Designing an antibody against a MerR-type helix-turn-helix domain

The target was a MerR-type helix-turn-helix domain protein from Bacillales, a member of a family known for binding DNA and regulating transcription.

Target sequence: MGGGELIGKDKLKIGELAKLAGVTNRTVDYYTNLGLLEFNRSESNYRYYSNVMVDRIKEIEQLKQEGMHLNEIKNKFTSHEVIDIQDLRLKINQLEHDIKHIAQSEDLTEARSLAKKDLALIKALLLFIQN

The binder was an antibody Fv, with a heavy chain (HC) and a light chain (LC).

Starting sequences: VH: EVQLLESGGGLVQPGGSLRLSCAASGFIFSSSGMGWVRQAPGKGLEWVSSISGSGSYTYYADSVKGRFTISRDNSKNTLYLQMNSLRAEDTAVYYCAKIETPGASIIFAYWGQGTLVTVSS VL: DIQMTQSPSSLSASVGDRVTITCRASQYVSILLNWYQQKPGKAPKLLIYSASRLQSGVPSRFSGSGSGTDFTLTISSLQPEDFATYYCQQDWSSPPTFGQGTKVEIK

Co-folded model of the target and the binder:
């Protein structure tokens, strides 16, 4: 693992991601175009990636070396359980926010409304996991 | 230099069994996936089975599932194919192949000379 | 399973000719398409992987192109040692599957 300046960096350019993951820029671009990597664009329209994508590429490379073909790898990451991780993180973050707001609220009507919303979200998440 | 040498082919009756071996040298055997590809006389190539470098993952063509078993002995640098319940349509030259993963590809990079299996009454 | 169909099944050509062989996949395979050469009585030999990447030691007269479902192998100037059968093979999806082959013969 090289690139000590890149450890913890939250916005990686394609070359930085490739270096940290031990692959070529072409491989990063190829996986991106297949929808296996999440990215954002800068105002100048360059791609940048979260550091989490380093681990994603390493997982793809491991599965490939164990004989899984790329279509099956793609389907694995587009499965309900894999694709929804970022959505789950966003929902968990919203739950944390609501819990803090409830704990600090002096208005019981507002606190009950937030608790009701969080119960509905938890119920929806539980139904999601069951299927 | 990568070298692969198959053995164990021969004539067998339908319903019989054979075990093929592939002796490997010239590379770190345990770090490479391996495969079997067969070719019926005068016909094209058909993938049969693959195994990961560690041996933990095995894959089979539908035509051989439940009848053939791929295995490897990494201490002997040898790949095996146990073929049971053989049928006439299993008649082919069986090639051992080294699998490599350049870029996004999974390729049969090096091949042995093949061993002939004939299934006939 | 993804079926691979090659055209033509055979062709006759002279030394020096430009030869083109096509391969069509029944489903999308991206660029994960490989080409093998097989001479009579010999094992196949990898020529091209990932549609267009030349394997080490393969002469530059061989080239490949295509993506998705339609692929081409080209030999720019046929040599005596190029008379063989050529196979395409997809590695996009399990099971990996081969085309039926294209035999290139001396005219």
């Amino acid at each position: 693992m090289g690139g000590g300046e890149l450890i913890g960096k939250d916005k990686l350019k394609i070359g930085e991601l490739a270096k940290l993951a031990g692959v070529t820029n072409r491989t990063v671009d190829y996986y991106t175009n297949l929808g296996l990597l999440e990215f954002n664009r800068s105002e100048s329209n360059y791609r940048y990636y979260s550091n989490v994508m380093v681990d994603r590429i390493k997982e793809i490379e491991q599965l490939k070396q164990e004989g899984m073909h790329l279509n099956e790898i793609k389907n694995k990451f587009t499965s309900h359980e894999v694709i929804d991780i970022q959505d789950l993180r966003l929902k968990i973050n919203q739950l944390e926010h609501d819990i803090k707001h409830i704990a600090q609220s002096e208005d019981l009507t507002e606190a009950r409304s937030l608790a009701k919303k969080d119960l509905a979200l938890i119920k929806a998440l539980l139904l999601f996991i069951q299927n | 230099e990568v070298q692969l040498l198959e053995s164990g082919g021969g004539l067998v009756q339908p319903g019989g069994s054979l075990r093929l071996s592939c002796a490997a040298s010239g590379f770190i055997f345990s770090s490479s996936g391996m495969g079997w590809v067969r070719q019926a006389p005068g016909k094209g190539l058909e993938w049969v089975s693959s195994i990961s470098g560690s041996g933990s993952y095995t894959y089979y063509a539908d035509s051989v599932k439940g009848r053939f078993t791929i295995s490897r002995d990494n201490s002997k640098n040898t790949l095996y194919l146990q073929m049971n319940s053989l049928r006439a349509e299993d008649t082919a030259v069986y090639y051992c192949a080294k699998i490599e993963t350049p870029g996004a590809s999974i390729i049969f990079a090096y091949w042995g000379q093949g061993t002939l299996v004939t299934v006939s009454s | 399973d993804i079926q691979m169909t090659q055209s033509p099944s055979s062709l006759s050509a002279s030394v020096g000719d430009r030869v083109t062989i096509t391969c069509r996949a029944s489903q999308y395979v991206s660029i994960l398409l490989n080409w093998y050469q097989q001479k009579p009585g010999k094992a196949p030999k990898l020529l091209i992987y990932s549609a267009s990447r030349l394997q080490s030691g393969v002469p530059s007269r061989f080239s490949g192109s295509g993506s998705g479902t339609d692929f081409t192998l080209t030999i720019s100037s046929l040599q005596p040692e190029d008379f063989a059968t050529y196979y395409c093979q997809q590695d996009w999806s399990s099971p990996p599957t081969f085309g039926q082959g294209t035999k290139v013969e001396i005219k």

The site spanned two mostly helical stretches of the target, Thr24 to Leu34 and Glu61 to Lys74, the second broken by a loop from Gly67 to His69. Numbering runs sequentially along each chain, and residues without an HC or LC label belong to the target.

Every structure and binding change here was computed, and none was measured. Each round was compared with the incumbent, the best design up to that point.

Round 1. LC Arg53Trp was evaluated for its effect on binding, and the prediction was favorable. The arginine in CDR-L2 had rested against the target's Arg26, putting two positive charges close together. Tryptophan still packed there, probably relieving the repulsion while offering the kind of aromatic face that arginine likes. The swap was kept.

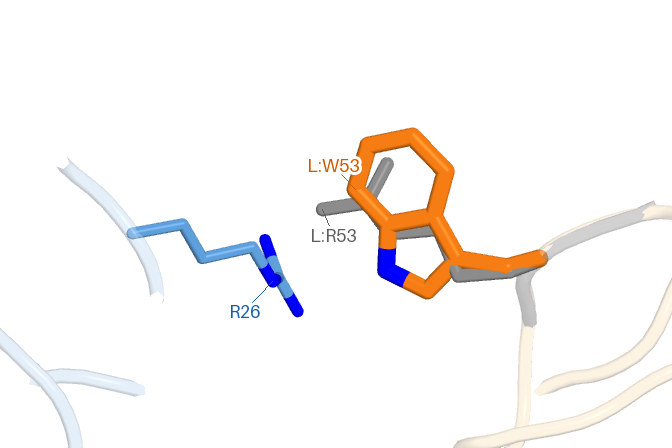
LC Arg53Trp beside Arg26, with the old binder laid onto the new pose, the old side chain gray, the new one orange and target residues blue. In every panel, a dashed line is a polar contact in that particular model; the description keeps to bonds found in a majority of the models.

Round 2. The HC Gly103Asp variant's affinity was estimated to be higher than the incumbent's. The glycine in CDR-H3 had offered only a backbone hydrogen bond to Lys64. Aspartate kept that bond, added hydrogen bonds to Thr24 and Thr27, and packed against Arg26 with a salt bridge. A carboxylate seemed well matched to this cluster of two hydroxyls and a positive charge, and it was carried forward.

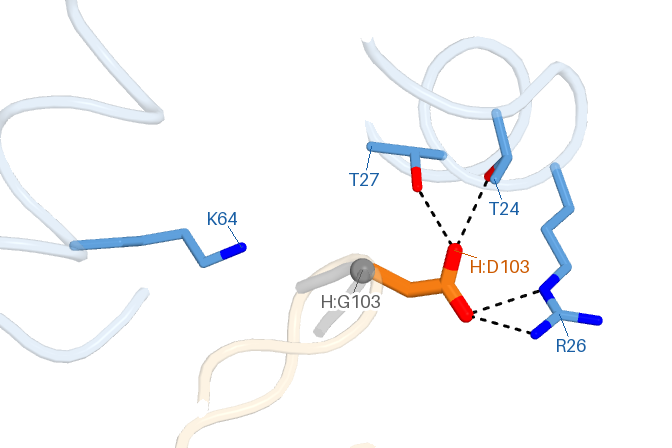
HC Gly103Asp with Thr24, Arg26, Thr27 and Lys64.

Round 3. Applied together, HC Tyr57Phe and LC Ser94His were predicted to favor binding. In CDR-H2, phenylalanine packed on Glu66 as the tyrosine had, and in CDR-L3, histidine kept the serine's backbone hydrogen bond to Glu72. These unchanged contacts did not explain the gain, and neither swap could be credited alone. Both joined the incumbent.

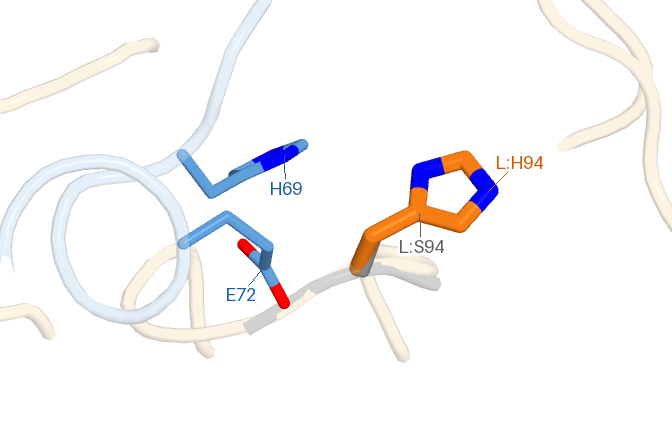
LC Ser94His with His69 and Glu72.

Round 4. After HC Ile106Asn and LC Ser30Thr, modelled binding deteriorated sharply. HC Ile106 had packed on His69, and LC Ser30 had hydrogen-bonded to Tyr30, but the variant could not be placed reliably on the target. Asparagine may have spoiled a nonpolar contact, or threonine's extra methyl may have crowded the hydrogen bond. The pair was dropped with the blame unassigned.

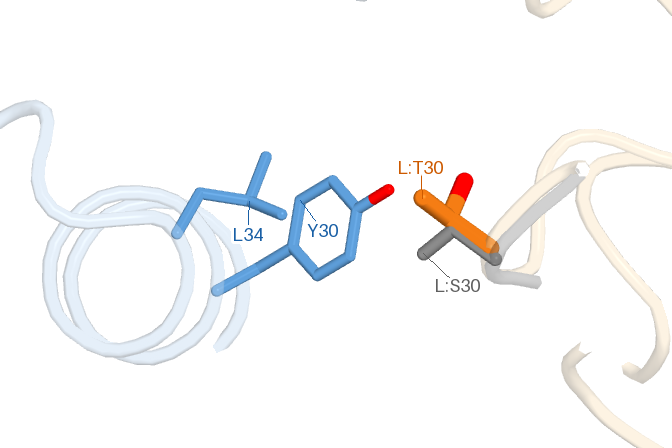
LC Ser30Thr near Tyr30 and Leu34, with the variant laid onto the earlier pose.

Round 5. Set against the incumbent, HC Asp103Tyr was expected to bind far more weakly. Tyrosine packed on Arg26, Thr27 and Tyr30 and retained the backbone bond to Lys64, but gave up the salt bridge and both bonds to the threonines. Nearby, HC Ala104 lost Tyr31, LC Leu32 lost Tyr30, and LC Tyr49 lost its hydrogen bond to Arg26. This spot apparently needed compact, charged chemistry more than bulk, so the aspartate stayed.

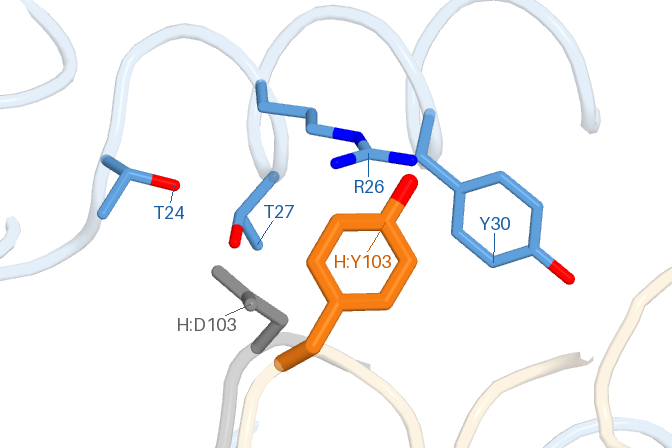
HC Asp103Tyr with Thr24, Arg26, Thr27 and Tyr30.

Round 6. LC Leu32Met and LC Ser93Tyr were evaluated together, and the computed verdict was strongly unfavorable. The leucine had packed on both Tyr30 and Leu70, linking the two halves of the site, while the serine had hydrogen-bonded to Glu72. No dependable pose emerged. Either a more flexible methionine or a much larger tyrosine could have upset the fit, and neither was kept.

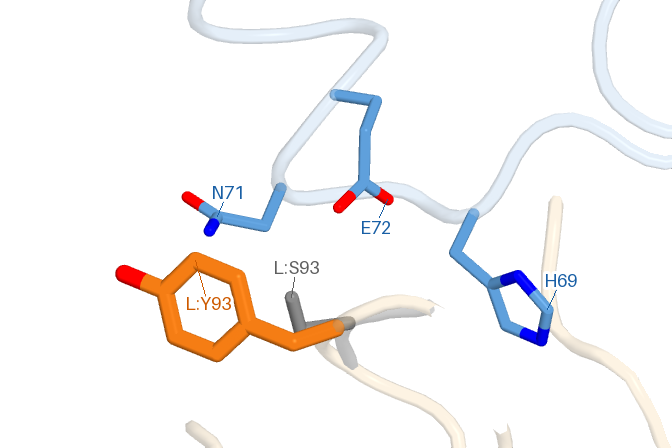
LC Ser93Tyr near His69, Asn71 and Glu72, with the variant laid onto the earlier pose.

Round 7. For LC Tyr49Asn, estimated affinity was far below the incumbent's. Although a framework residue, this tyrosine had hydrogen-bonded to Arg26. Asparagine can make such bonds too, but it may have been too short to reach. The variant's position on the target was uncertain, and it was discarded.

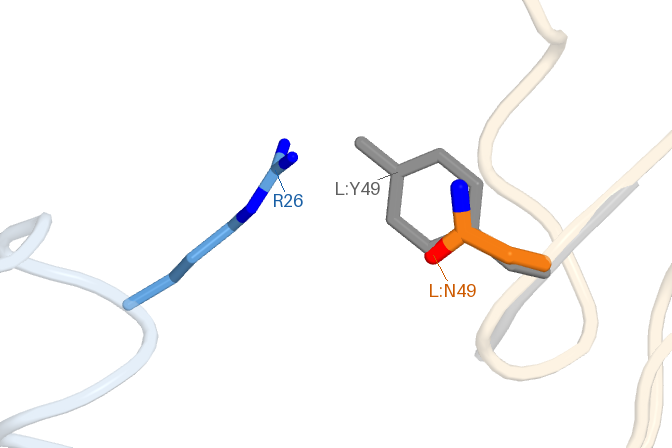
LC Tyr49Asn near Arg26, with the variant laid onto the earlier pose.

Round 8. Applied to the incumbent, LC Trp53Asp was predicted to disfavor binding. Aspartate replaced the tryptophan's packing on Arg26 with a salt bridge, and LC Ser93 gained contact with Asn71. However, HC Asp103 stopped packing on Arg26, LC Tyr49 lost its bond to it, and HC Ala104 left Tyr31. With one acidic partner already present, Arg26 seemed better served by a ring than by a second charge. The tryptophan remained.

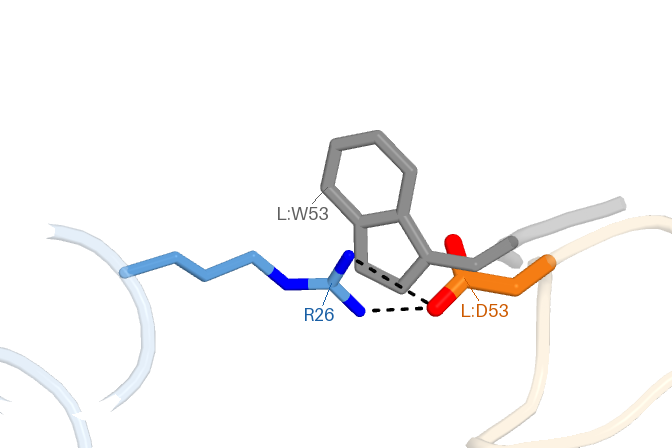
LC Trp53Asp with Arg26.

Round 9. Following LC Ile31Lys, computed binding worsened greatly. Lysine in CDR-L1 still packed on Tyr30, and LC Ser93 picked up Asn71, but HC Ala104 lost Tyr31 and LC Tyr49 lost Arg26. A long, charged chain was perhaps a poorer partner for the aromatic ring than a compact hydrophobic one, though the contacts only partly explained so large a drop. The swap was rejected.

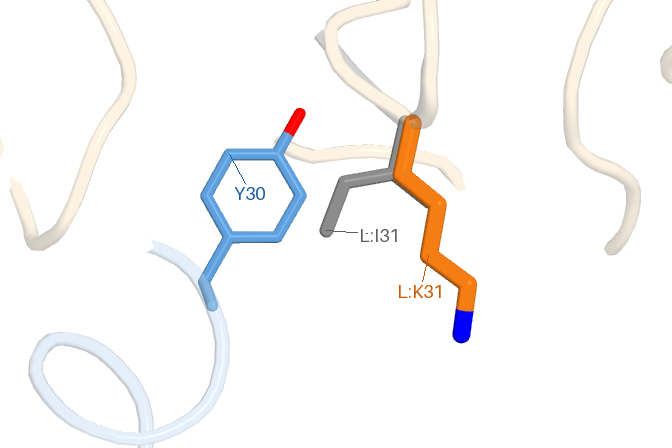
LC Ile31Lys with Tyr30.

Round 10. Compared with the incumbent, the variant carrying HC Tyr59Ile and LC His94Thr was predicted to bind much more weakly. HC Tyr59 had hydrogen-bonded to the Glu66 backbone and packed on Gly67, while LC His94 had bonded to Glu72 through its own backbone. Isoleucine has no hydroxyl to replace the tyrosine's, a plausible cost, but the pose was unreliable and the two effects could not be separated. Both swaps were set aside.

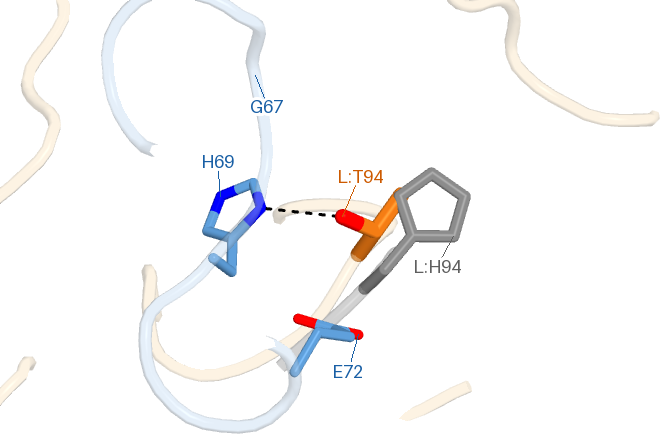
LC His94Thr with Gly67, His69 and Glu72.

Round 11. LC Leu32Ala was assessed next, and the forecast for binding was heavily unfavorable. Leucine had spanned Tyr30 and Leu70, and trimming it to a methyl probably left a gap between them. No convincing complex was obtained, so the leucine stayed.

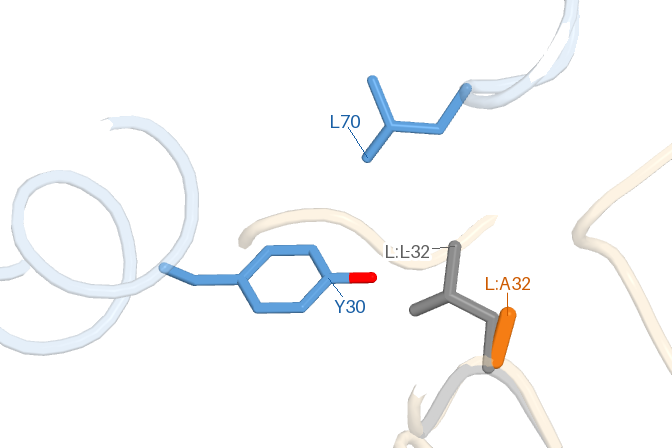
LC Leu32Ala near Tyr30 and Leu70, with the variant laid onto the earlier pose.

Round 12. The LC Ser93Ile variant's estimated affinity was much lower than the incumbent's. The swap removed the small polar side chain that had bonded to Glu72, and the binder found no trustworthy pose. Together with the tyrosine tried in round 6, this suggested little tolerance for bulk here. Serine was retained.

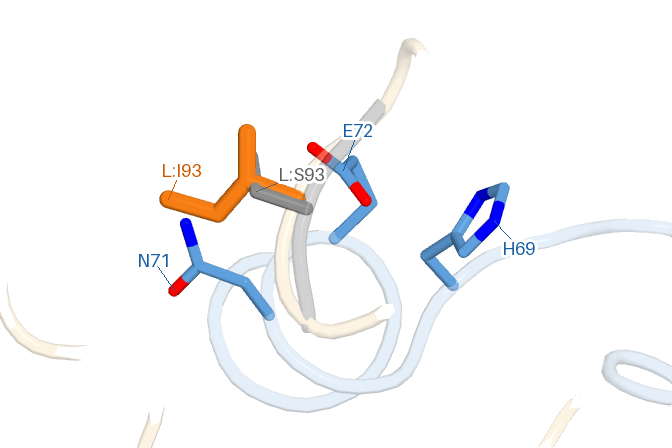
LC Ser93Ile near His69, Asn71 and Glu72, with the variant laid onto the earlier pose.

Round 13. On its own, HC Tyr59Asn was predicted to disfavor binding strongly. Where tyrosine had reached the Glu66 backbone and Gly67, asparagine made no consistent contact, and HC Thr101 also lost its hydrogen bond to Gln65. Like the isoleucine of round 10, asparagine lacked the ring and distant hydroxyl that seemed necessary to engage this loop. It was not adopted.

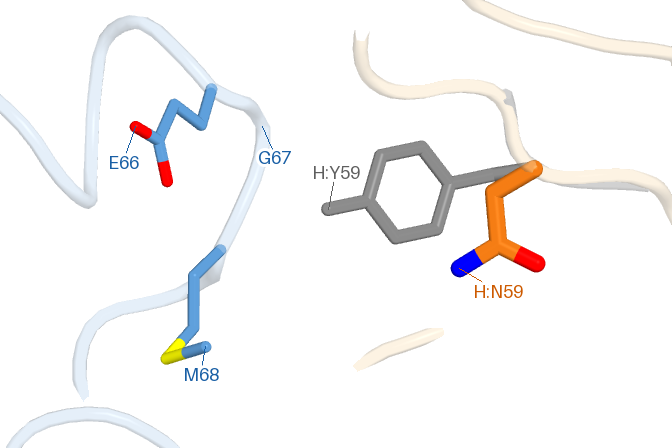
HC Tyr59Asn with Glu66, Gly67 and Met68.

Round 14. With HC Thr101Met, modelled binding fell steeply. The threonine in CDR-H3 had packed on Lys64 and hydrogen-bonded to Gln65. Methionine is longer and has no hydroxyl, so crowding or a lost bond may have been responsible, although the pose was too uncertain to tell. The incumbent stood.

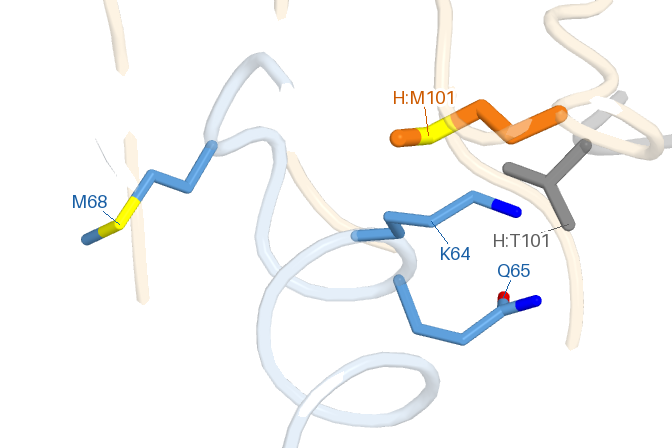
HC Thr101Met near Lys64, Gln65 and Met68, with the variant laid onto the earlier pose.

The best design overall was the one from round 3, carrying HC Tyr57Phe, HC Gly103Asp, LC Arg53Trp and LC Ser94His. It was predicted to bind far better than the start, with moderate confidence in the modelled interface.

Final sequences: VH: EVQLLESGGGLVQPGGSLRLSCAASGFIFSSSGMGWVRQAPGKGLEWVSSISGSGSFTYYADSVKGRFTISRDNSKNTLYLQMNSLRAEDTAVYYCAKIETPDASIIFAYWGQGTLVTVSS VL: DIQMTQSPSSLSASVGDRVTITCRASQYVSILLNWYQQKPGKAPKLLIYSASWLQSGVPSRFSGSGSGTDFTLTISSLQPEDFATYYCQQDWSHPPTFGQGTKVEIK

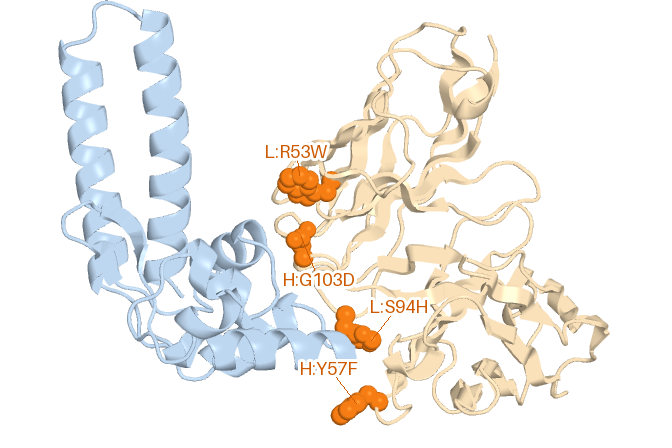
The whole final complex, with the target pale blue, the binder pale orange and side chains that differ from the start as orange spheres.

For this target, the predictions favored surrounding Arg26 with complementary partners: an aromatic ring at LC 53, a tyrosine at LC 49, and an aspartate at HC 103 that also reached Thr24 and Thr27. They favored branched hydrophobic side chains against Tyr30, with isoleucine at LC 31 and leucine at LC 32, the latter extending to Leu70.

Across the site, they favored hydroxyls at the right reach: tyrosine at HC 59 for the Glu66 backbone, threonine at HC 101 for Gln65, and serine at LC 93 for Glu72. LC Trp92 lay against Leu34, Leu70 and Asn71 but was never varied, and HC Ile106 on His69 was changed only as part of a pair. The predictions argued against either charge at LC 53, lysine at LC 31, bulk at HC 101, HC 103 or LC 93, and shorter side chains at HC 59, LC 32 or LC 49.